The starting design is a 115-residue nanobody directed at an immunity protein 63 domain-containing protein from Cellulomonas bogoriensis.

Target sequence: MPFPTWVEEAAVTSAARTLKLDGPSRLTYLRAHLTRQISRLATEFGLEGDDGVPSFSADGESAPAVRVDASGRMHYVARERGRTIFDRTTHDPQELLYWCAKGMAYHAAWSVPVAPESAQDRRALIFATQARLLHRLNPQWAIRWRSEMLAKDWMAHDLAALLPDLPPPDGGR

Starting design: EVQLVESGGGLVQTGDSLRLSCAASGSIFFVIYMAWFRQAPGKQRELVARVRSSGSTAYADFAKVRFTISRDTAKQTVYLQMSSLRPEDTAVYYCAVAKDYTLYWGQGTQVTVSS

This is the structural model for those sequences.
């Protein structure tokens, strides 16, 4: 069954307006909302307490860091030995949640027993697992993830055939 | 790139204990887990135990009681404490790191358990 739609951006804006929140209070509401949604994703992927779960308190080293600045811009940050590897930004909460879901699904995919036969078989199993986890929650997340994987330089050279075909939304017509 | 060096294998008798060590070097940040696998003659390589950065562990059924995996994050080292060894534990033991949608492997260390 498809995962229920996460809170729409319009619904978050409407709730803040109904509560007559000013700019700083809207940011507090947004941070609380994102924290709750990330926690729900972690539950859906079986990752409660896992170091792959993004948070506002993370330093970006073992888990991605999430930030919201004064303008409402959201950051998804990864670091390695104190150096920023990436800092992705958006004003769309659904974009941030996609980045979180993609990363958490990747982490969760390694919980499936991985046979050591070949690197190609292993990658195929992890790809299929990540795709299934994303598709269950939001088929458009899985479609987008697959397109992004196909666009990677290293993927286009020899591994694209390992990416799974995606089921249609809702398992069919 | 990740490089792994195993040590601690050898010939022991049934009932003995051994501690295997694996030192990791290179780019190991954002590793999903560190693990031990083993491969007995004529058999497929199989997971023994793994440990995530959080400290969360998982064990194969044959290892749950007799083996303990642990990690020293400061030294980038993973250990396998093996107790009550049996002849069927005879295998090459491999250290592995899960990163980049793949496993990086060490060269392996032989464990031989005599009757």

All structures and binding changes here are computed, not measured in the laboratory. Numbering is sequential along each chain and follows no antibody scheme.

In CDR1, F29 rests against target E80, I32 against target Y106, H107 and W110, and Y33 against that same tryptophan. CDR2 hydrogen-bonds to target D51 and H107. In CDR3, Y101 lies among target Y106, I126, F127, M149 and W154, while A98 and L103 meet target W110. Framework residues F37 and W105 touch target P116.

## Round 1: Y33M/T102D

In predicted binding, the Y33M/T102D variant is improved. T102 only grazes the target, whereas D102 forms salt bridges with target R122 and R123, and M33 keeps the tyrosine's contact with target W110. Charge pairing is a plausible source of the gain, although the replacements are not tested separately. This variant becomes the incumbent, the best design so far.

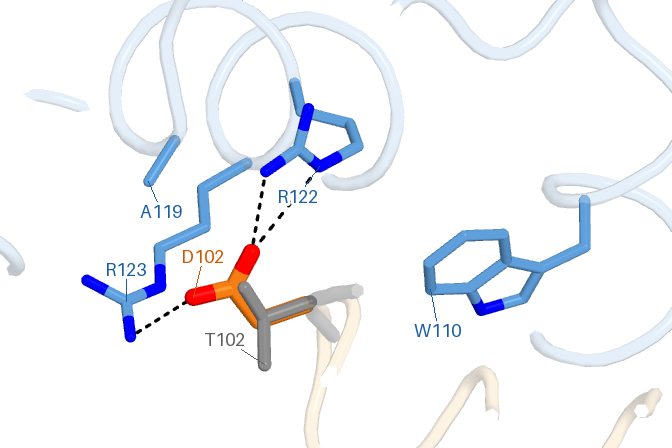
T102D beside target R122 and R123, with the old side chain gray, the new one orange and target residues blue. In every panel, a dashed line is a polar contact in that particular model; the discussion ignores those that don't recur across predictions.

## Round 2: I28L/Y101N

I28L/Y101N is expected to weaken the complex greatly, and no reliable pose emerges. In the incumbent, I28 touches target E80 and R81, while Y101 occupies a hydrophobic patch and hydrogen-bonds to target Q130. A small, polar asparagine probably leaves that patch uncovered, though the leucine may also contribute. The incumbent stays.

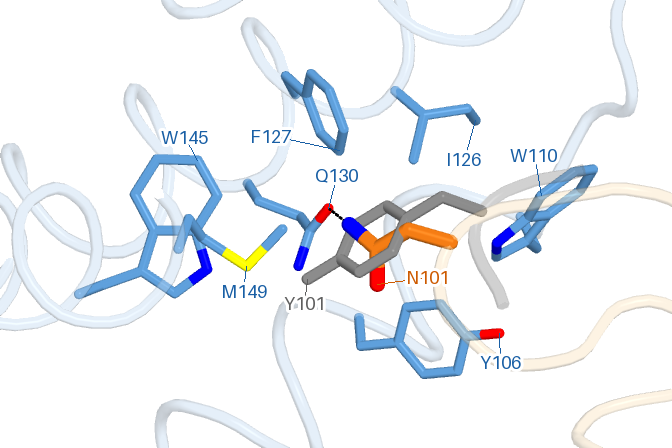
Y101N among target Y106, I126, F127, Q130 and M149.

## Round 3: S27D/D102L

If we introduce S27D/D102L, the prediction is much looser binding, with no dependable placement of the nanobody. Leucine cannot make the salt bridges that D102 forms with target R122 and R123, and D27 would bring a negative charge near target E80, which S27 only brushes. Either could explain the loss, and neither is kept.

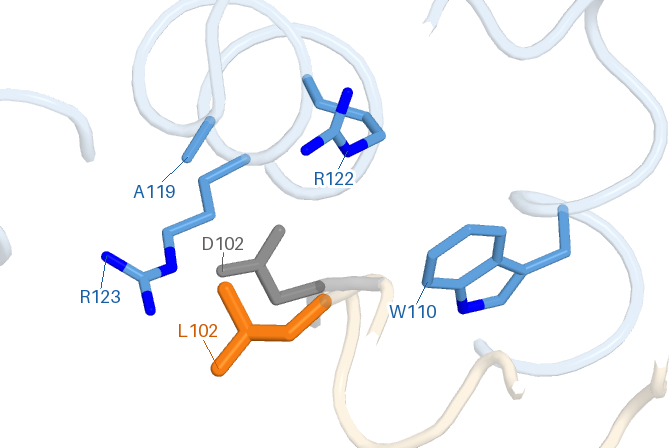
D102L, overlaid on the incumbent's pose, near target R122 and R123.

## Round 4: I28K/F29K/I32Y

I28K/F29K/I32Y yields a far looser predicted binder and is discarded. In the incumbent, I28 and F29 lie against target E80 and hydrogen-bond to it through their backbones, while I32 meets target Y106, H107 and W110. The variant has no trustworthy pose, so lost hydrophobic packing and crowding at binder position 32 remain conjectures.

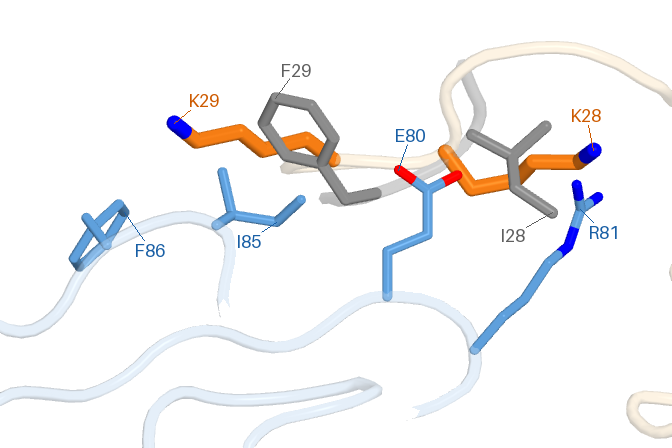
F29K and I28K, overlaid on the incumbent's pose, near target E80, R81, I85 and F86.

## Round 5: D100F/Y101V/L103I

Applied to the incumbent, D100F/Y101V/L103I is computed to be roughly binding-neutral. V101 still touches target I126 and F127 but loses the tyrosine's contacts with target Y106, Q130 and M149. F100 now packs against target F127, M149 and W154, and I103 keeps the leucine's partners. The new ring appears to compensate for the one removed next door. The incumbent is retained.

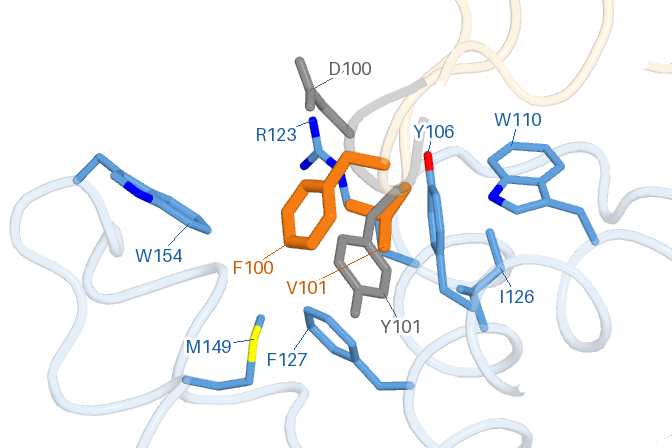
Y101V and D100F among target Y106, I126, F127, M149 and W154.

## Round 6: I32P/R52F/S53P/S56R

The I32P/R52F/S53P/S56R variant is predicted to bind more tightly than the incumbent. F52 gives up the arginine's salt bridge to target D51 but stays against that residue. R56, replacing a serine that hardly reaches the target, forms salt bridges with both target E48 and D51. P53 packs against target D51 and S62, and P32 preserves the isoleucine's contacts.

The relocated positive charge may suit this acidic loop better, and the prolines may stiffen the binder's loops, but their shares cannot be separated. All four are carried forward.

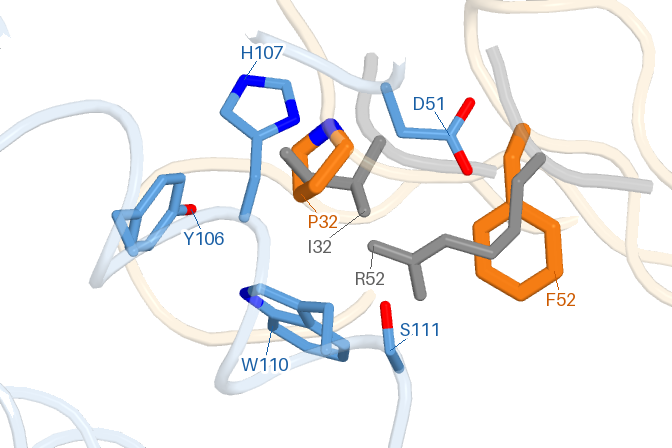
I32P and R52F with target D51, Y106, H107 and W110.

## Round 7: S27N/F30S/V31I

Modelled binding of the S27N/F30S/V31I variant is severely impaired. F30 packs along target G60 to P64 and against target A78 and F86, whereas S30 offers only a hydrogen bond to target H107. N27 loses the serine's hydrogen bond to target E80, and binder position 31 remains peripheral. The pose shifts, and binder F29 loses its hold on target E80 and I85. Removing a ring with nothing to take its place probably unseats CDR1. The incumbent stands.

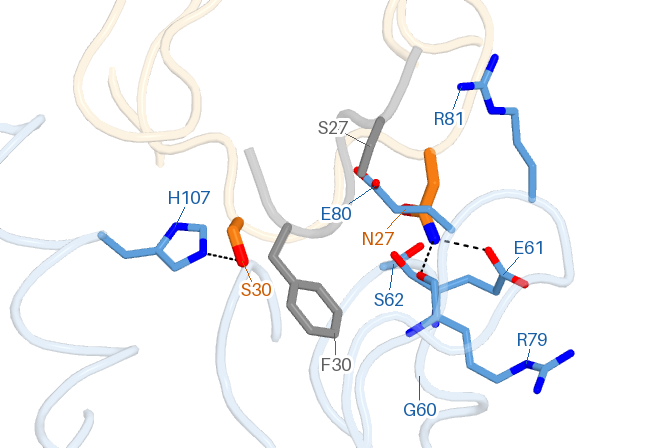
F30S and S27N near target G60, E61, S62, E80 and H107.

## Round 8: P32I/F52I/S54P/R56F

P32I/F52I/S54P/R56F is expected to weaken the complex sharply, and the variant finds no convincing pose. Phenylalanine cannot reproduce the salt bridges from R56 to target E48 and D51. Proline lacks both the hydroxyl and the backbone NH that S54 can offer target D51. Because isoleucine at binder position 32 is tolerated in earlier designs, the CDR2 replacements are the likelier cause. None is adopted.

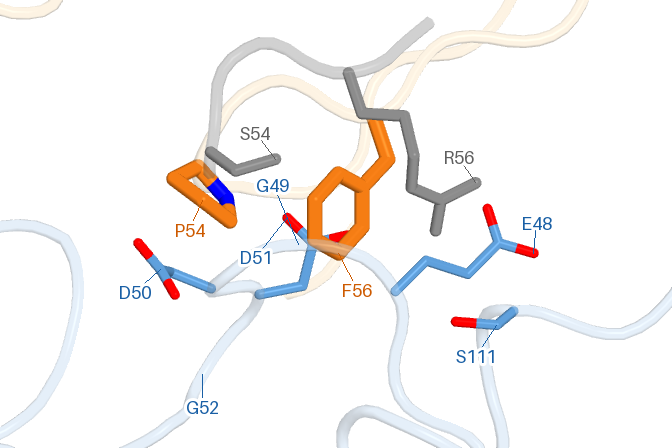
R56F and S54P, overlaid on the incumbent's pose, near target E48, D50 and D51.

## Round 9: F29W/F30G/A98P

F29W/F30G/A98P, applied to this binder, yields tighter predicted binding. W29 keeps the phenylalanine's contacts with target E80 and F86, takes over target P64 and A78 from binder F30, and hydrogen-bonds to the backbone of target G60, E61 and R79. G30 makes little contact, and P98 rests on target W110 as the alanine does.

Tryptophan seems to fill the space that glycine vacates, which would explain why losing F30 is tolerated here but not in round 7. This variant becomes the incumbent.

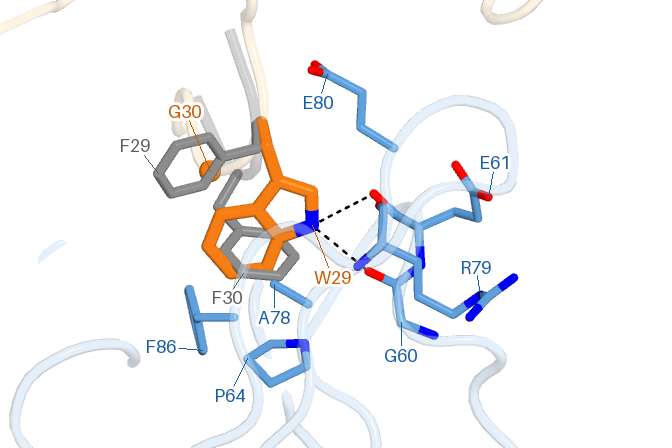
F29W and F30G with target G60, E61, P64, A78, E80 and F86.

## Round 10: P32M/M33K

With P32M/M33K, what we see in the prediction is much looser binding. M32 keeps target Y106 and H107 but loses the proline's contact with target W110, while K33 touches that tryptophan and hydrogen-bonds to its backbone. Binder P53, Q76 and D100 also lose packing. These shifts do not clearly explain so large a drop; lost rigidity or a partly buried charge may contribute. The incumbent remains.

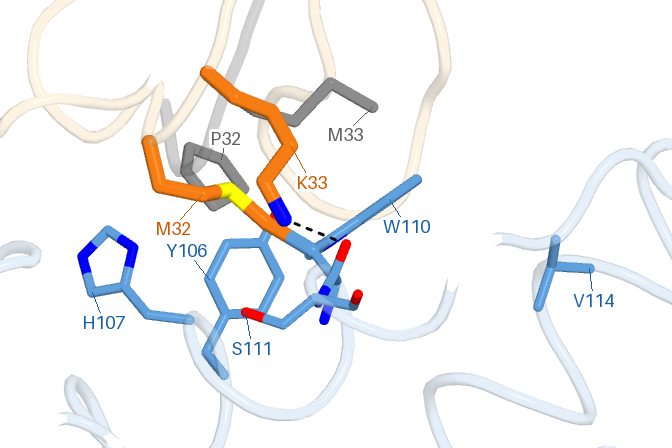
P32M and M33K beside target Y106, H107 and W110.

## Round 11: W29S/S54Y

Applied to the incumbent, W29S/S54Y is computed to disfavor binding strongly. S29 still hydrogen-bonds to the target backbone but lacks the tryptophan's packing against target P64, A78 and F86. Y54 touches target D51 without the serine's hydrogen bonds. Both loops appear to lose an anchor, so neither replacement alone can be blamed, and both are dropped.

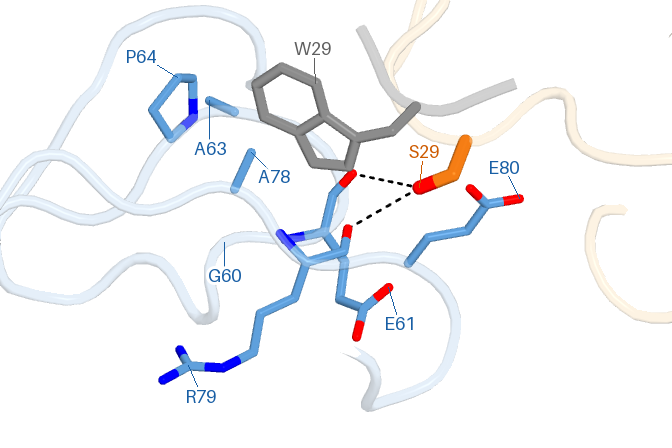
W29S among target G60, E61, P64, A78, R79 and E80.

## Round 12: W29N/R50I/Y101F/L103W

The W29N/R50I/Y101F/L103W variant is predicted to bind far less tightly than the incumbent. N29 retains only a backbone hydrogen bond to target E80. I50 makes no lasting contact, whereas R50 hydrogen-bonds to the backbone of target S111 and V112 and rests on target P113. F101 keeps most of the tyrosine's packing but, lacking a hydroxyl, loses the hydrogen bonds to target Q130 and W145. W103 has the same partners as the leucine. The separate losses probably add up, and the incumbent is kept.

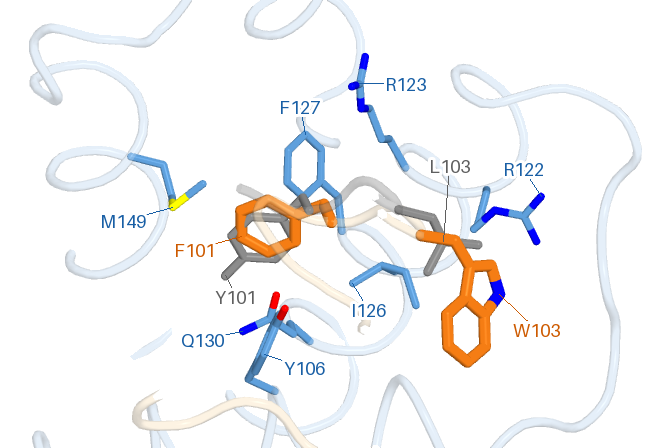
Y101F and L103W with target Y106, R122, I126, F127 and Q130.

## Round 13: F52Y/Y101L

In computed binding, the F52Y/Y101L variant is impaired. Y52 lies against target D51 much as F52 does. L101, however, keeps only target F127 from the tyrosine's broad set of partners, and neighbouring binder D102 loses its salt bridge to target R122. The contacts point toward the leucine, which has no adjacent ring to compensate as in round 5. The incumbent is unchanged.

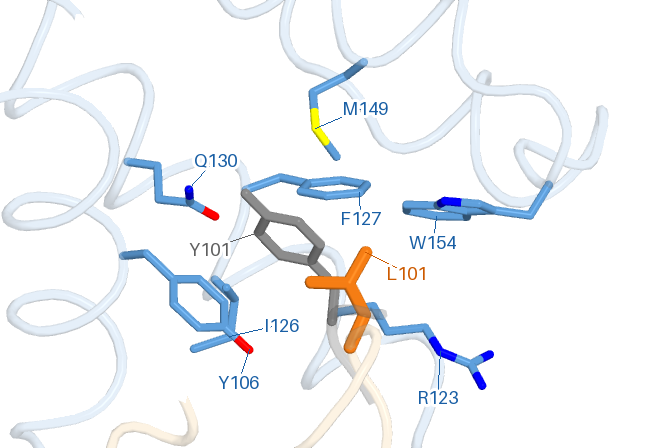
Y101L among target Y106, I126, F127, Q130, M149 and W154.

## Round 14: I28Y/D100F

I28Y/D100F is expected to weaken the complex greatly and gives no reliable pose. In the incumbent, the backbone of I28 hydrogen-bonds to target E80, and D100 touches target W154. F100 is tolerated beside V101 in round 5, so it may here compete with Y101 for one patch; alternatively, Y28 may disturb CDR1. The contacts cannot decide, and the variant is set aside.

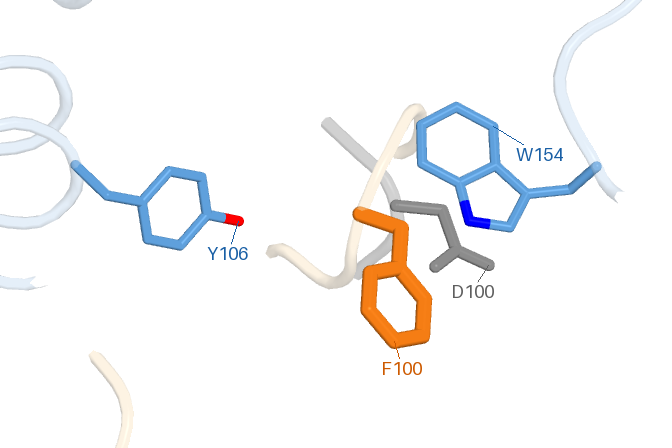
D100F, overlaid on the incumbent's pose, near target Y106 and W154.

## Round 15: S27A/R50N/D102A

If we introduce S27A/R50N/D102A, the modelled result is looser binding. A27 loses the hydrogen bond to target E80, N50 no longer reaches the backbone of target S111 and V112, and A102 gives up the salt bridge to target R122. The backbone bonds from binder I28 and W29 to target E80 also disappear. These polar contacts seem to matter collectively, and the incumbent holds.

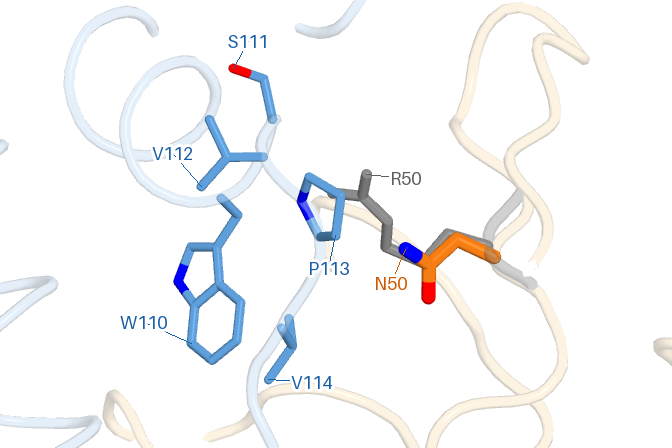
R50N beside target S111, V112 and P113.

## The resulting design

The best design is the round 9 variant, which carries F29W/F30G/I32P/Y33M/R52F/S53P/S56R/A98P/T102D. It is predicted to bind far better than the starting design, and its interface is modelled with confidence.

Final sequence: EVQLVESGGGLVQTGDSLRLSCAASGSIWGVPMMAWFRQAPGKQRELVARVFPSGRTAYADFAKVRFTISRDTAKQTVYLQMSSLRPEDTAVYYCAVPKDYDLYWGQGTQVTVSS

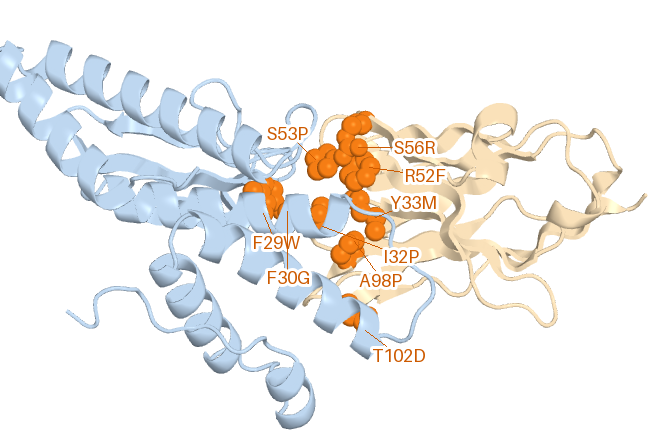
The final complex, with the target pale blue, the binder pale orange and the side chains that differ from the start shown as orange spheres.

Since every round combines replacements, preferences at single positions are inferred. The predictions favor two aromatic anchors on the binder: a tryptophan at position 29, with glycine beside it, against target P64, A78 and F86, and a tyrosine at 101 that covers the patch around target F127 and hydrogen-bonds to target Q130 and W145. Between them, the nonpolar binder residues P32, M33, P98 and L103 gather around target W110.

Around this core, the predictions favor complementary polar groups: an acid at 102 facing target R122 and R123, an arginine at 56 facing target E48 and D51, an arginine at 50 reaching the target backbone, and serines at 27 and 54 for target E80 and D51. They disfavor removing an aromatic anchor without a neighbour to fill its place, stripping out these polar partners, and placing lysines at the hydrophobic positions of CDR1.